# Walking a Minibinder Across the Face of a Bacterial Cupin

The most distinctive residue of this site is a proline: a rigid, greasy knob on a loop of the target, a cupin from Bacteria. The starting design, a 75-residue minibinder, met that knob with side chains from its first two helices, while its fourth helix lay across the target's strands.

Structures and outcomes alike were computed: a prediction model's score for the interface, not a laboratory assay, decided whether a mutant counted as better or worse.

Target sequence: MDTTTVVPAVPSVPSVAFLADAATADLPPASPKPTSTTGQQETTRTLWQSPDGLAEVGVWECDPGHFTATRDGYDEFCQVLAGSATIRTEGGEAVELRPGSTLAMPAGWRGTWEVHETLRKVYVLRTHKAGA

Starting binder sequence: ETLFEYLQRRSDDENEFYRLFYRYLREHMPEFFEAYRAAGLDLDELAAGGNYLVYRRIYRLFRAYAGADFDIRVD

In silico complex, binder last:
């Protein structure tokens, strides 16, 4: 039976989570979007989640149509890779999204999305410290 | 009706939808949790933080786990 041979403790270096081309990556089978008012399908490929569950990076795609959205307790940074949409902040102005559009939806944001052409985006979500 | 349709009607937003879906799975699908525990991922511990991303992650893990059986009937 070998005794443990121990090299001085060196923290393990985590691996890179990598996706060569988010714009063309295969995504999982789509499913109904819970807040769609028009029966949209959506799909998400998670590239990375932090070990504590507070952050996520991924690719998301959604059919044309209308849905409502909130960012309760988390921020979202995203960039559009394909398609087009209009987002409207509740009580505020609309912005038009197209490939290259970059936005941040801070915690507390709410509004609507009108997707005109199948929309694909890369995103980062950041949850504020968990409130039980 | 499906579980999805049932919960969609009872949810005011996606946060609530995913939280309620998690609670349903916890109550009615212990085998799903056991399968992941056997694979080294404790879904109860993951969910203990009680945040939206975790509930949504658990939902997506269930879709992958259930595959063709995802459409749970509750009528």
């Amino acid at each position: 039976m070998d005794t443990t041979t121990v090299v001085p403790a060196v923290p393990s270096v985590p691996s890179v989570a990598f996706l060569a081309d988010a714009a063309t990556a295969d995504l999982p089978p789509a499913s109904p979007k819970p807040t769609s008012t028009t029966g949209q399908q959506e799909t998400t490929r998670t590239l990375w989640q932090s070990p504590d569950g507070l952050a996520e990076v991924g690719v998301w795609e959604c059919d044309p149509g209308h849905f409502t959205a909130t960012r309760d307790g988390y921020d979202e940074f995203c960039q559009v890779l394909a398609g087009s949409a209009t987002i409207r902040t509740e009580g505020g102005e609309a912005v038009e999204l197209r490939p290259g559009s970059t936005l941040a939806m801070p915690a507390g944001w709410r509004g609507t999305w009108e997707v005109h052409e199948t929309l694909r985006k890369v995103y980062v979500l950041r949850t504020h410290k968990a409130g039980a | 009706e499906t579980l999805f349709e049932y919960l969609q009607r009872r949810s005011d937003d996606e946060n609530e939808f995913y939280r309620l879906f998690y609670r349903y799975l916890r109550e009615h699908m212990p085998e799903f949790f056991e399968a992941y525990r056997a694979a080294g991922l404790d879904l109860d511990e993951l969910a203990a933080g009680g945040n939206y991303l975790v509930y949504r992650r658990i939902y997506r893990l269930f879709r992958a786990y259930a595959g063709a059986d995802f459409d749970i009937r509750v009528d």

The proline is the target's Pro34. In the starting design, Phe4 and Gln8 from helix 1 and Glu14 and Phe17 from helix 2 all met it. On helix 4, the binder's Arg56 and Arg60 both paired with the target's Glu56, and Leu53 sat against Ala55 and Leu125. Each mutant below was built on the baseline, meaning the best design up to that point.

## 1. Gln8 and Glu14

What proline in place of Gln8 and aspartate in place of Glu14 produced, where the target was concerned, was weaker predicted binding. The baseline stayed. Gln8 had hydrogen-bonded through its side chain to the backbone of the target's Pro34, and Glu14 had formed a salt bridge with Lys33. The mutant had no reliable modelled placement, so its new contacts cannot be read. One likely factor is that proline's side chain cannot hydrogen-bond.

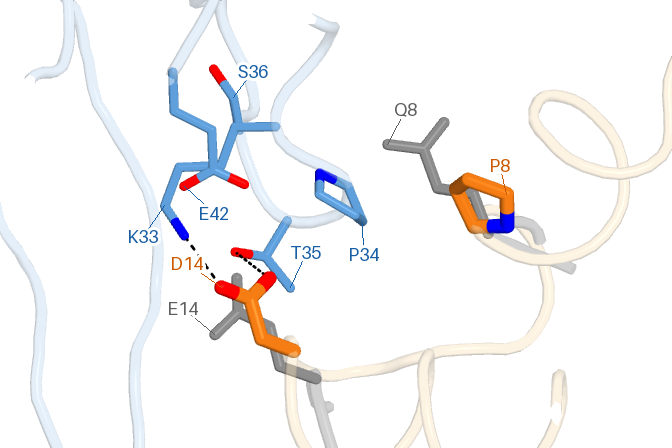
Aspartate in place of Glu14 and proline in place of Gln8 near the target's Lys33, Pro34 and Glu42; old side chains are gray, new ones orange and target residues blue. Each close-up shows one of several predicted models, with close polar atoms joined by dashes; some don't hold up in repeat predictions, and the text doesn't count them.

## 2. Phe17 and Arg56

Basically, aspartate in place of Phe17 with methionine in place of Arg56 pushed predicted binding sharply downward, and the baseline was kept. Phe17, on helix 2, had rested against the target's Pro34, while Arg56, on helix 4, had paired with the target's Glu56. Again the model could not place the mutant dependably. The substitutions put a charge where an aromatic ring had met proline and removed a charge that had faced an opposite one, which may explain the drop, though not each one's share.

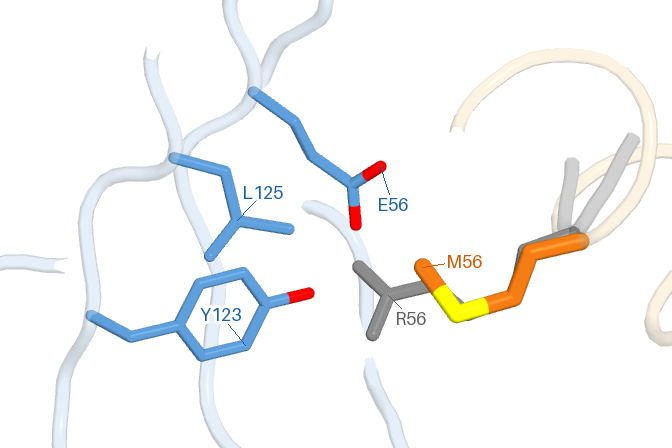
Methionine in place of Arg56, with the target's Glu56, Tyr123 and Leu125.

## 3. Gln8, Asn51 and Leu53

The mutant with tyrosine in place of Gln8, glutamine in place of Asn51 and glutamine in place of Leu53 was predicted to bind far less strongly, so the baseline stood. Before the change, Gln8 held the backbone of Pro34, Asn51 lay against Thr127 from its loop, and Leu53 covered Ala55 and Leu125, all on the target. No trustworthy pose came back. A plausible contributor is the polar glutamine at 53, facing nonpolar target side chains.

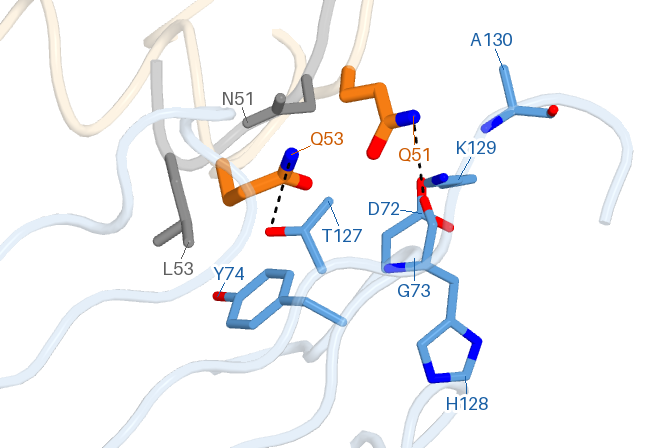
Glutamine in place of Leu53 and of Asn51, with the target's Tyr74 and Thr127 among the residues drawn.

## 4. Phe17, Asn51 and Arg56

Bottom line on leucine in place of Phe17, aspartate in place of Asn51 and tyrosine in place of Arg56: much poorer predicted binding, and no change of baseline. The old residues had touched the target's Pro34, Thr127 and Glu56 respectively. The new contacts could not be resolved. Tyrosine lacks the positive charge that Arg56 had offered Glu56, a possible cost, but three substitutions came together and none can be blamed alone.

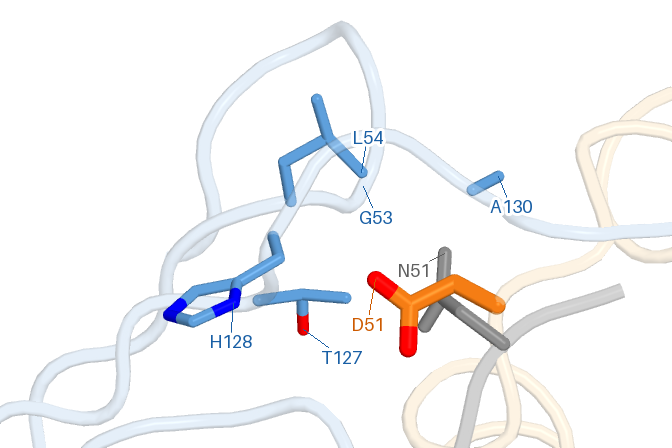
Aspartate in place of Asn51, laid onto the earlier design's pose, near the target's Gly53, Leu54 and Thr127.

## 5. Glu14 and Asn51

Assessed with glutamine in place of Glu14 and threonine in place of Asn51, the binder was predicted to perform about like the baseline, which was therefore retained. Residue 14 lost its salt bridge with the target's Lys33, but also its uneasy closeness to Glu42, another negative charge. Gln14 instead hydrogen-bonded to the backbone of Thr70 and to Tyr74. Thr51 still touched Thr127, and the binder's Leu53 gained contact with Leu54. The likeliest reading is that gains and losses roughly cancelled.

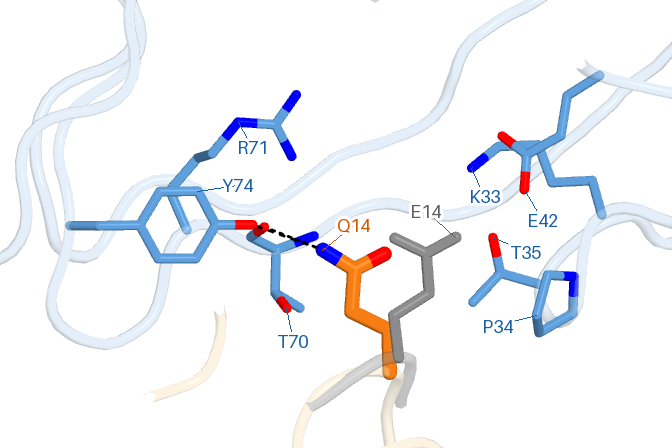
Glutamine in place of Glu14, with the target's Lys33, Glu42, Thr70 and Tyr74 among the residues drawn.

## 6. Phe17 and Gly50

With leucine in place of Phe17 and leucine in place of Gly50, the target was engaged far worse than by the baseline, according to the prediction, and the baseline carried on. Phe17 had sat on the target's Pro34; Gly50, in a loop, had only grazed Gly131. The mutant's pose was too uncertain to interpret. Leucine is greasy like phenylalanine but has no aromatic ring, which may matter beside a proline; the bulk added at 50 is an equally open suspect.

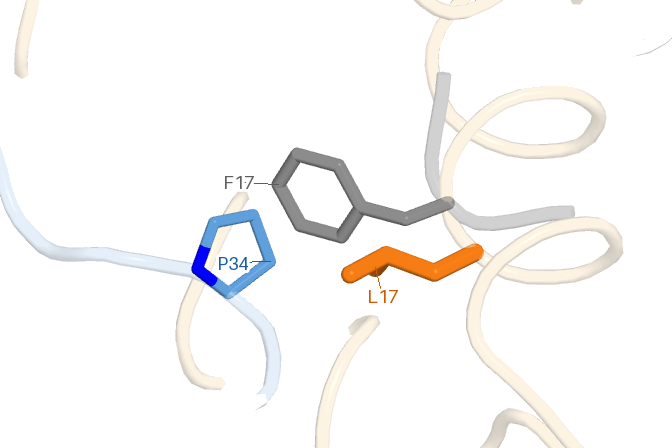
Leucine in place of Phe17 beside the target's Pro34.

## 7. Gly49, Arg56 and Arg57

What proline in place of Gly49, lysine in place of Arg56 and leucine in place of Arg57 produced, where the target was concerned, was tighter predicted binding. This mutant became the new baseline. Pro49 made only glancing contact with Ala132. Lys56 gave up the salt bridge with the target's Glu56 and hydrogen-bonded to Tyr74, despite sitting near the like-charged Arg71. Leu57 lost a hydrogen bond to Gln49 but still lay against it. Elsewhere, Glu14 swapped Lys33 for a salt bridge with Arg71 and a hydrogen bond to the backbone of Thr70, and Asn15 reached Asp72. The new polar contacts plausibly helped, but the three substitutions cannot be separated.

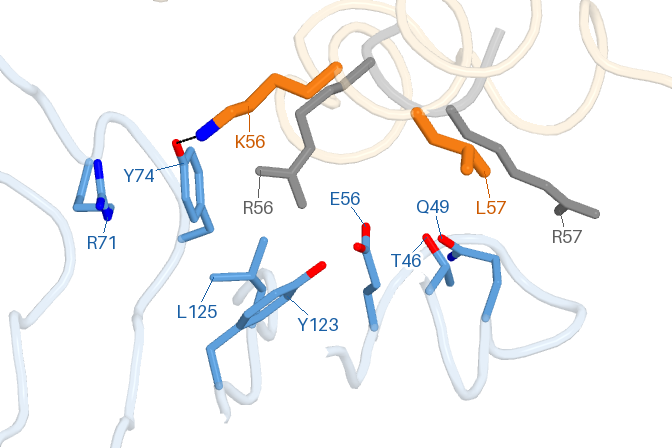
Lysine in place of Arg56 and leucine in place of Arg57, with the target's Gln49, Glu56, Arg71 and Tyr74 among the residues drawn.

## 8. Asn51 and Val54

Basically, serine in place of Asn51 with serine in place of Val54 pushed predicted binding downward, leaving the baseline unchanged. Asn51 had hydrogen-bonded to the backbone of the target's Gly53, and Val54 had rested on that same glycine. Ser51 made only faint contact there, and Ser54 made none that lasted. Glu14 also went back to Lys33, losing Thr70 and Arg71. Serine's smaller size probably left both spots underfilled.

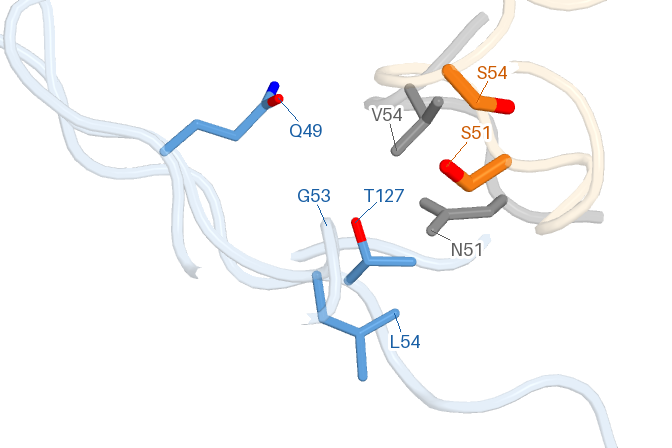
Serine in place of Asn51 and of Val54, with the target's Gln49, Gly53, Leu54 and Thr127.

## 9. Leu53

The mutant with isoleucine in place of Leu53 was predicted to bind more strongly, and it became the new baseline. Leu53 had lain against the target's Leu125 and Arg126 from helix 4. Ile53 kept Leu125 and added Tyr74 and Thr127, while the binder's Asn51 gained a hydrogen bond to Thr127. Leucine and isoleucine are similarly greasy and equal in size, so the different branching of the side chain is the likely source of the better fit.

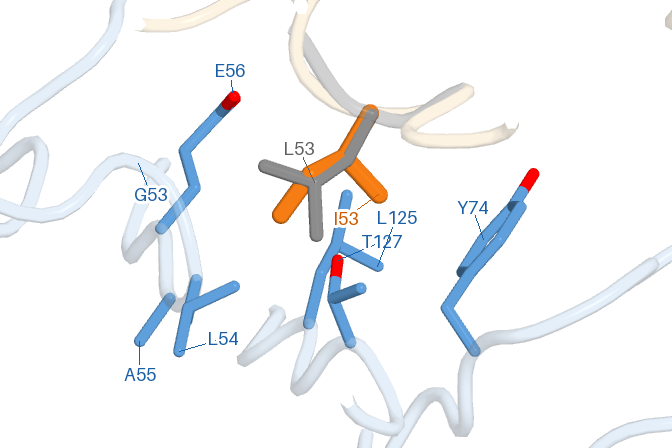
Isoleucine in place of Leu53, with the target's Tyr74, Leu125 and Thr127 among the residues drawn.

## 10. Asn15

Bottom line on glutamine in place of Asn15: much poorer predicted binding, with the baseline kept. Asn15, on helix 2, had hydrogen-bonded to the target's Thr70. Gln15 merely brushed Asp72. The binder's Leu46 also lost Asp52, and Tyr52 lost Asp72. Both side chains carry the same polar group, so the extra length of glutamine is the probable culprit.

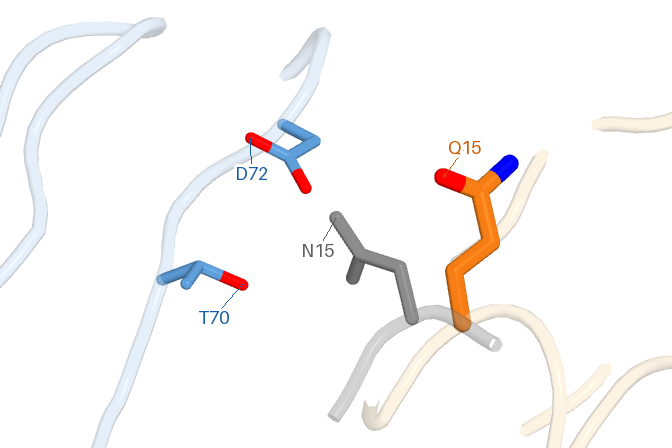
Glutamine in place of Asn15, with the target's Thr70 and Asp72.

## 11. Asn15 and Leu41

Assessed with aspartate in place of Asn15 and isoleucine in place of Leu41, the binder was predicted to outperform the baseline, and it took over that role. Asp15's side chain hydrogen-bonded to the target's Thr70 and Tyr74 and to the backbone of Arg71 and Asp72; its own backbone also bonded to Thr70. Residue 41 made no steady contact with the target before or after. Glu14 regained its salt bridge with Lys33. A short, charged side chain seems to suit this polar patch, though no mutant tested Asp15 without Ile41.

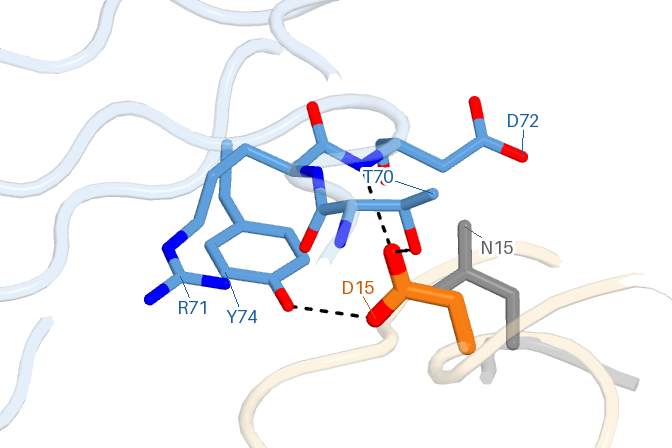
Aspartate in place of Asn15, with the target's Thr70, Arg71, Asp72 and Tyr74.

## 12. Arg60

With glutamate in place of Arg60, the target was engaged far worse than by the baseline, as modelled, so the baseline held. Arg60, on helix 4, had paired with the target's Glu56, hydrogen-bonded to Thr46 and lain along Thr44. Glu60 kept no steady contact, the binder shifted, and Glu14 lost Thr70 and Arg71. Reversing the charge opposite Glu56 probably replaced attraction with repulsion.

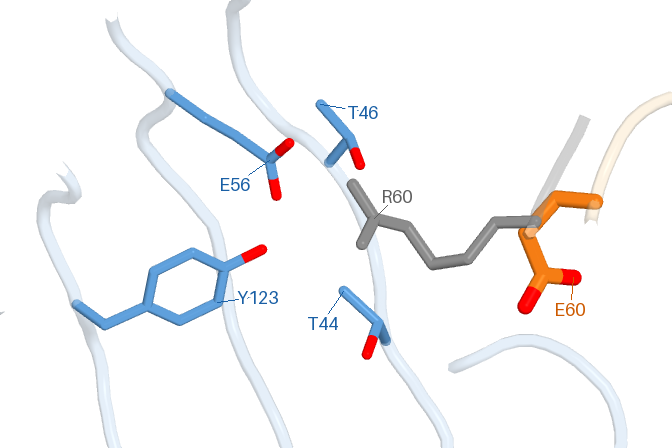
Glutamate in place of Arg60, with the target's Thr44, Thr46, Glu56 and Tyr123.

## 13. Ala48 and Val54

What glutamate in place of Ala48 and serine in place of Val54 produced, where the target was concerned, was much weaker predicted binding. The baseline remained. Ala48 had made no steady contact, and Glu48 only skimmed Asp52 and Leu54. Val54 had covered Gly53; Ser54 did not. The pose moved, and Asp15 lost its hydrogen bond to the backbone of Arg71. Serine's loss of greasy surface may have contributed, but the pair was not split.

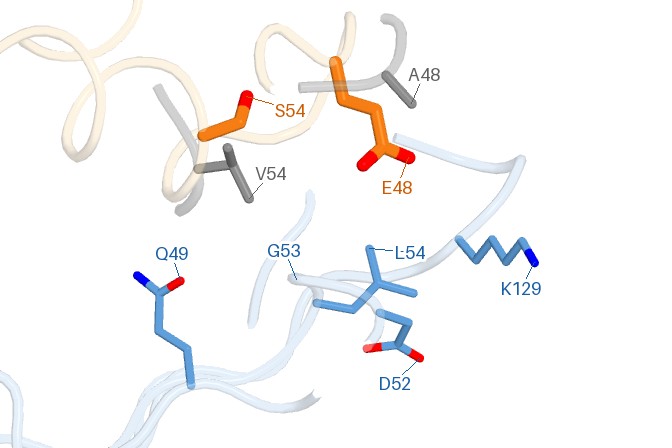
Serine in place of Val54 and glutamate in place of Ala48, with the target's Asp52, Gly53 and Leu54 among the residues drawn.

## 14. Phe17 and Ile53

Basically, tyrosine in place of Phe17 with lysine in place of Ile53 pushed predicted binding sharply downward, and the baseline was retained. Tyr17 still lay against the target's Pro34. Ile53 had covered Leu54, Ala55, Tyr74 and Leu125; Lys53 instead met only Gly53, partly through a hydrogen bond to its backbone. The binder shifted as well. A charged side chain probably fits poorly among those largely nonpolar neighbors, although Tyr17 was not tested separately.

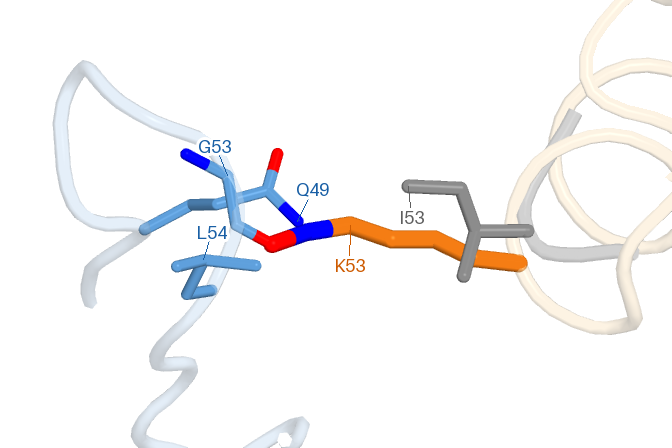
Lysine in place of Ile53, with the old binder laid onto the new pose, near the target's Gln49, Gly53 and Leu54.

## 15. Asn51

The mutant with leucine in place of Asn51 was predicted to bind far less strongly, so the baseline stood. Asn51 had hydrogen-bonded to the target's Thr127 and to the backbone of Gly53. Leu51 still rested on Thr127 but could form neither bond with its side chain. That lost polarity is the simplest explanation.

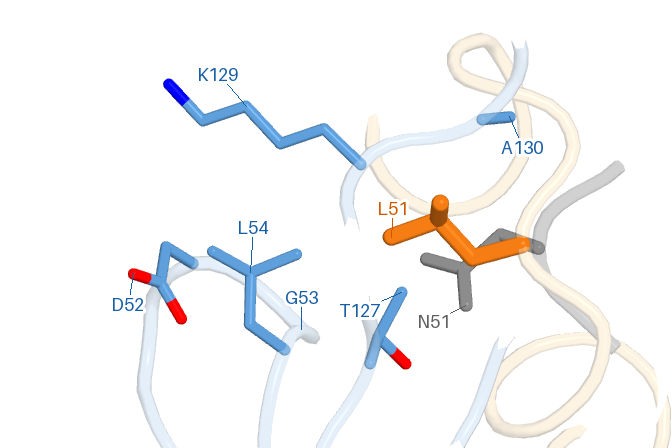
Leucine in place of Asn51, with the target's Gly53 and Thr127 among the residues drawn.

## 16. Asp15 and Lys56

Bottom line on tyrosine in place of Asp15 and glutamate in place of Lys56: poorer predicted binding, and the same baseline. Tyr15 held none of Asp15's contacts with the target's Thr70, Arg71, Asp72 and Tyr74. The binder's new Glu56 lost the hydrogen bond to Tyr74 and came close to the target's own Glu56, a like charge. Tyrosine's bulk is a likely problem at 15, but the two effects remain mixed.

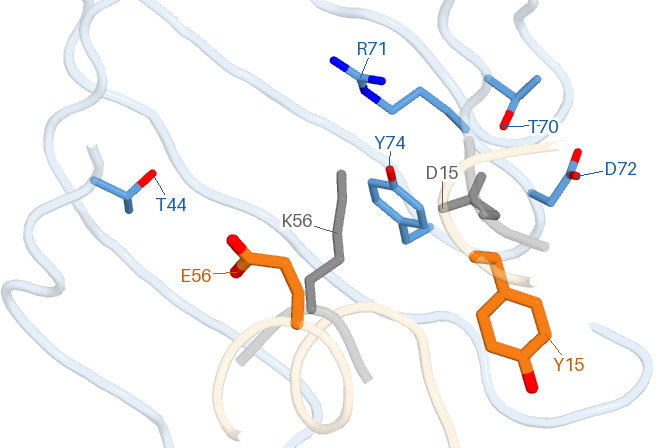
Tyrosine in place of Asp15 and glutamate in place of Lys56, with the target's Thr70, Asp72 and Tyr74 among the residues drawn.

## 17. Asp15

Assessed with phenylalanine in place of Asp15, the binder was predicted to underperform the baseline by a wide margin, and the baseline was kept. Phe15 only grazed the target's Asp72, all the hydrogen bonds at this position vanished, and the pose shifted. Here the substitution stood alone: a large nonpolar ring presumably cannot replace a small charged group in this polar patch.

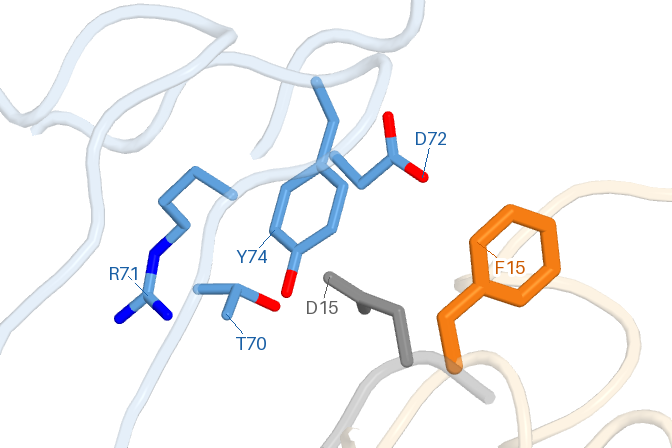
Phenylalanine in place of Asp15, with the target's Thr70, Arg71, Asp72 and Tyr74.

## 18. Asp15 and Ile53

With methionine in place of Asp15 and valine in place of Ile53, the target was engaged far worse than by the baseline, by the model's estimate, and the baseline stayed. Met15 touched the target's Asp72 and Tyr74 but made no hydrogen bonds. Val53 kept Tyr74 and Leu125 while losing Leu54 and Ala55. Methionine's lack of polarity and valine's smaller size could each have cost something.

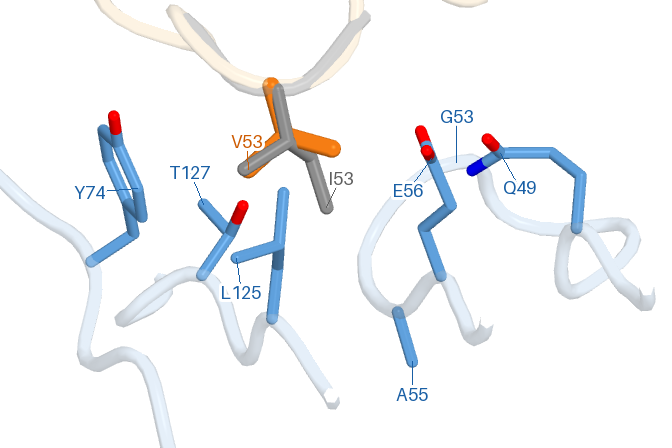
Valine in place of Ile53, with the target's Ala55, Tyr74 and Leu125 among the residues drawn.

## 19. Asp15 and Arg60

What glutamine in place of Asp15 and leucine in place of Arg60 produced, where the target was concerned, was much weaker predicted binding. The baseline was unchanged. Gln15 just brushed the target's Asp72 and Tyr74, and Leu60 skimmed Thr44, without the salt bridge to Glu56 or the hydrogen bond to Thr46. The pose shifted too. Leucine's missing charge is a likely part of the loss.

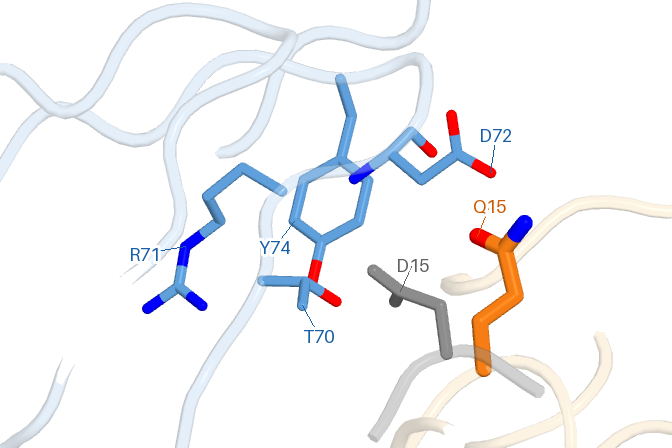
Glutamine in place of Asp15, with the target's Thr70, Arg71, Asp72 and Tyr74.

## The design that remained

The overall best was the mutant carrying Asp15 and Ile41, together with the earlier Pro49, Ile53, Lys56 and Leu57. It was predicted to bind far better than the starting design.

Final binder sequence: ETLFEYLQRRSDDEDEFYRLFYRYLREHMPEFFEAYRAAGIDLDELAAPGNYIVYKLIYRLFRAYAGADFDIRVD

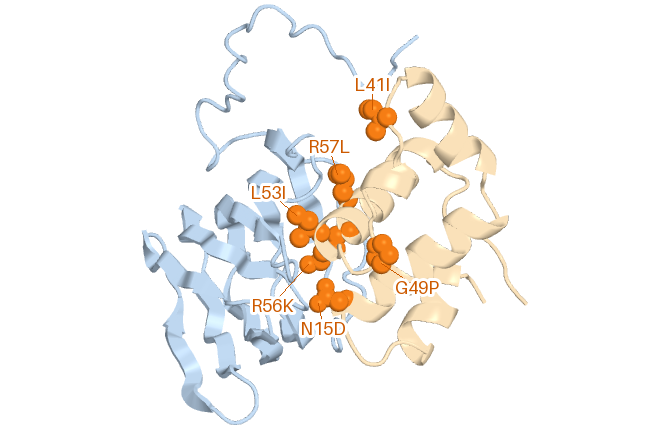
The whole final complex, with the target pale blue, the binder pale orange and the side chains that differ from the start shown as orange spheres.

## What this target wants from a binder

The predictions favor a short, acidic side chain at binder position 15, where Asp15 meets the target's Thr70, Arg71, Asp72 and Tyr74. Phenylalanine scored poorly there alone, as did glutamine in place of the earlier asparagine; tyrosine and methionine fell short in company.

At 53, they favor a branched, greasy residue against Leu54, Ala55, Tyr74 and Leu125. Isoleucine improved on leucine by itself, while glutamine, lysine and valine declined alongside other substitutions. Valine at 54 looks worth keeping over Gly53, since both mutants with serine there lost ground, though neither tested it alone.

Position 60 calls for a positive charge facing the target's Glu56; glutamate was clearly unfavorable, and leucine did poorly in a pair. Position 51 favors asparagine, which can hydrogen-bond to Thr127 and the backbone of Gly53. Leucine was poor there, whereas threonine was tolerated in the starting design when paired with Gln14.

Around Pro34, an aromatic residue at 17 appears sensible, but every test there was combined with another change. Glu14 can pair with Lys33 and Arg71, yet the near-neutral result with glutamine warns against treating its charge as essential. Lysine at 56 and leucine at 57 arrived together with Pro49, so their separate worth remains open.

Above all, the predictions advise against bulky or nonpolar groups in the patch around Thr70 and Asp72, negative charge facing Glu56, and polar or charged groups among the greasy neighbors of residue 53.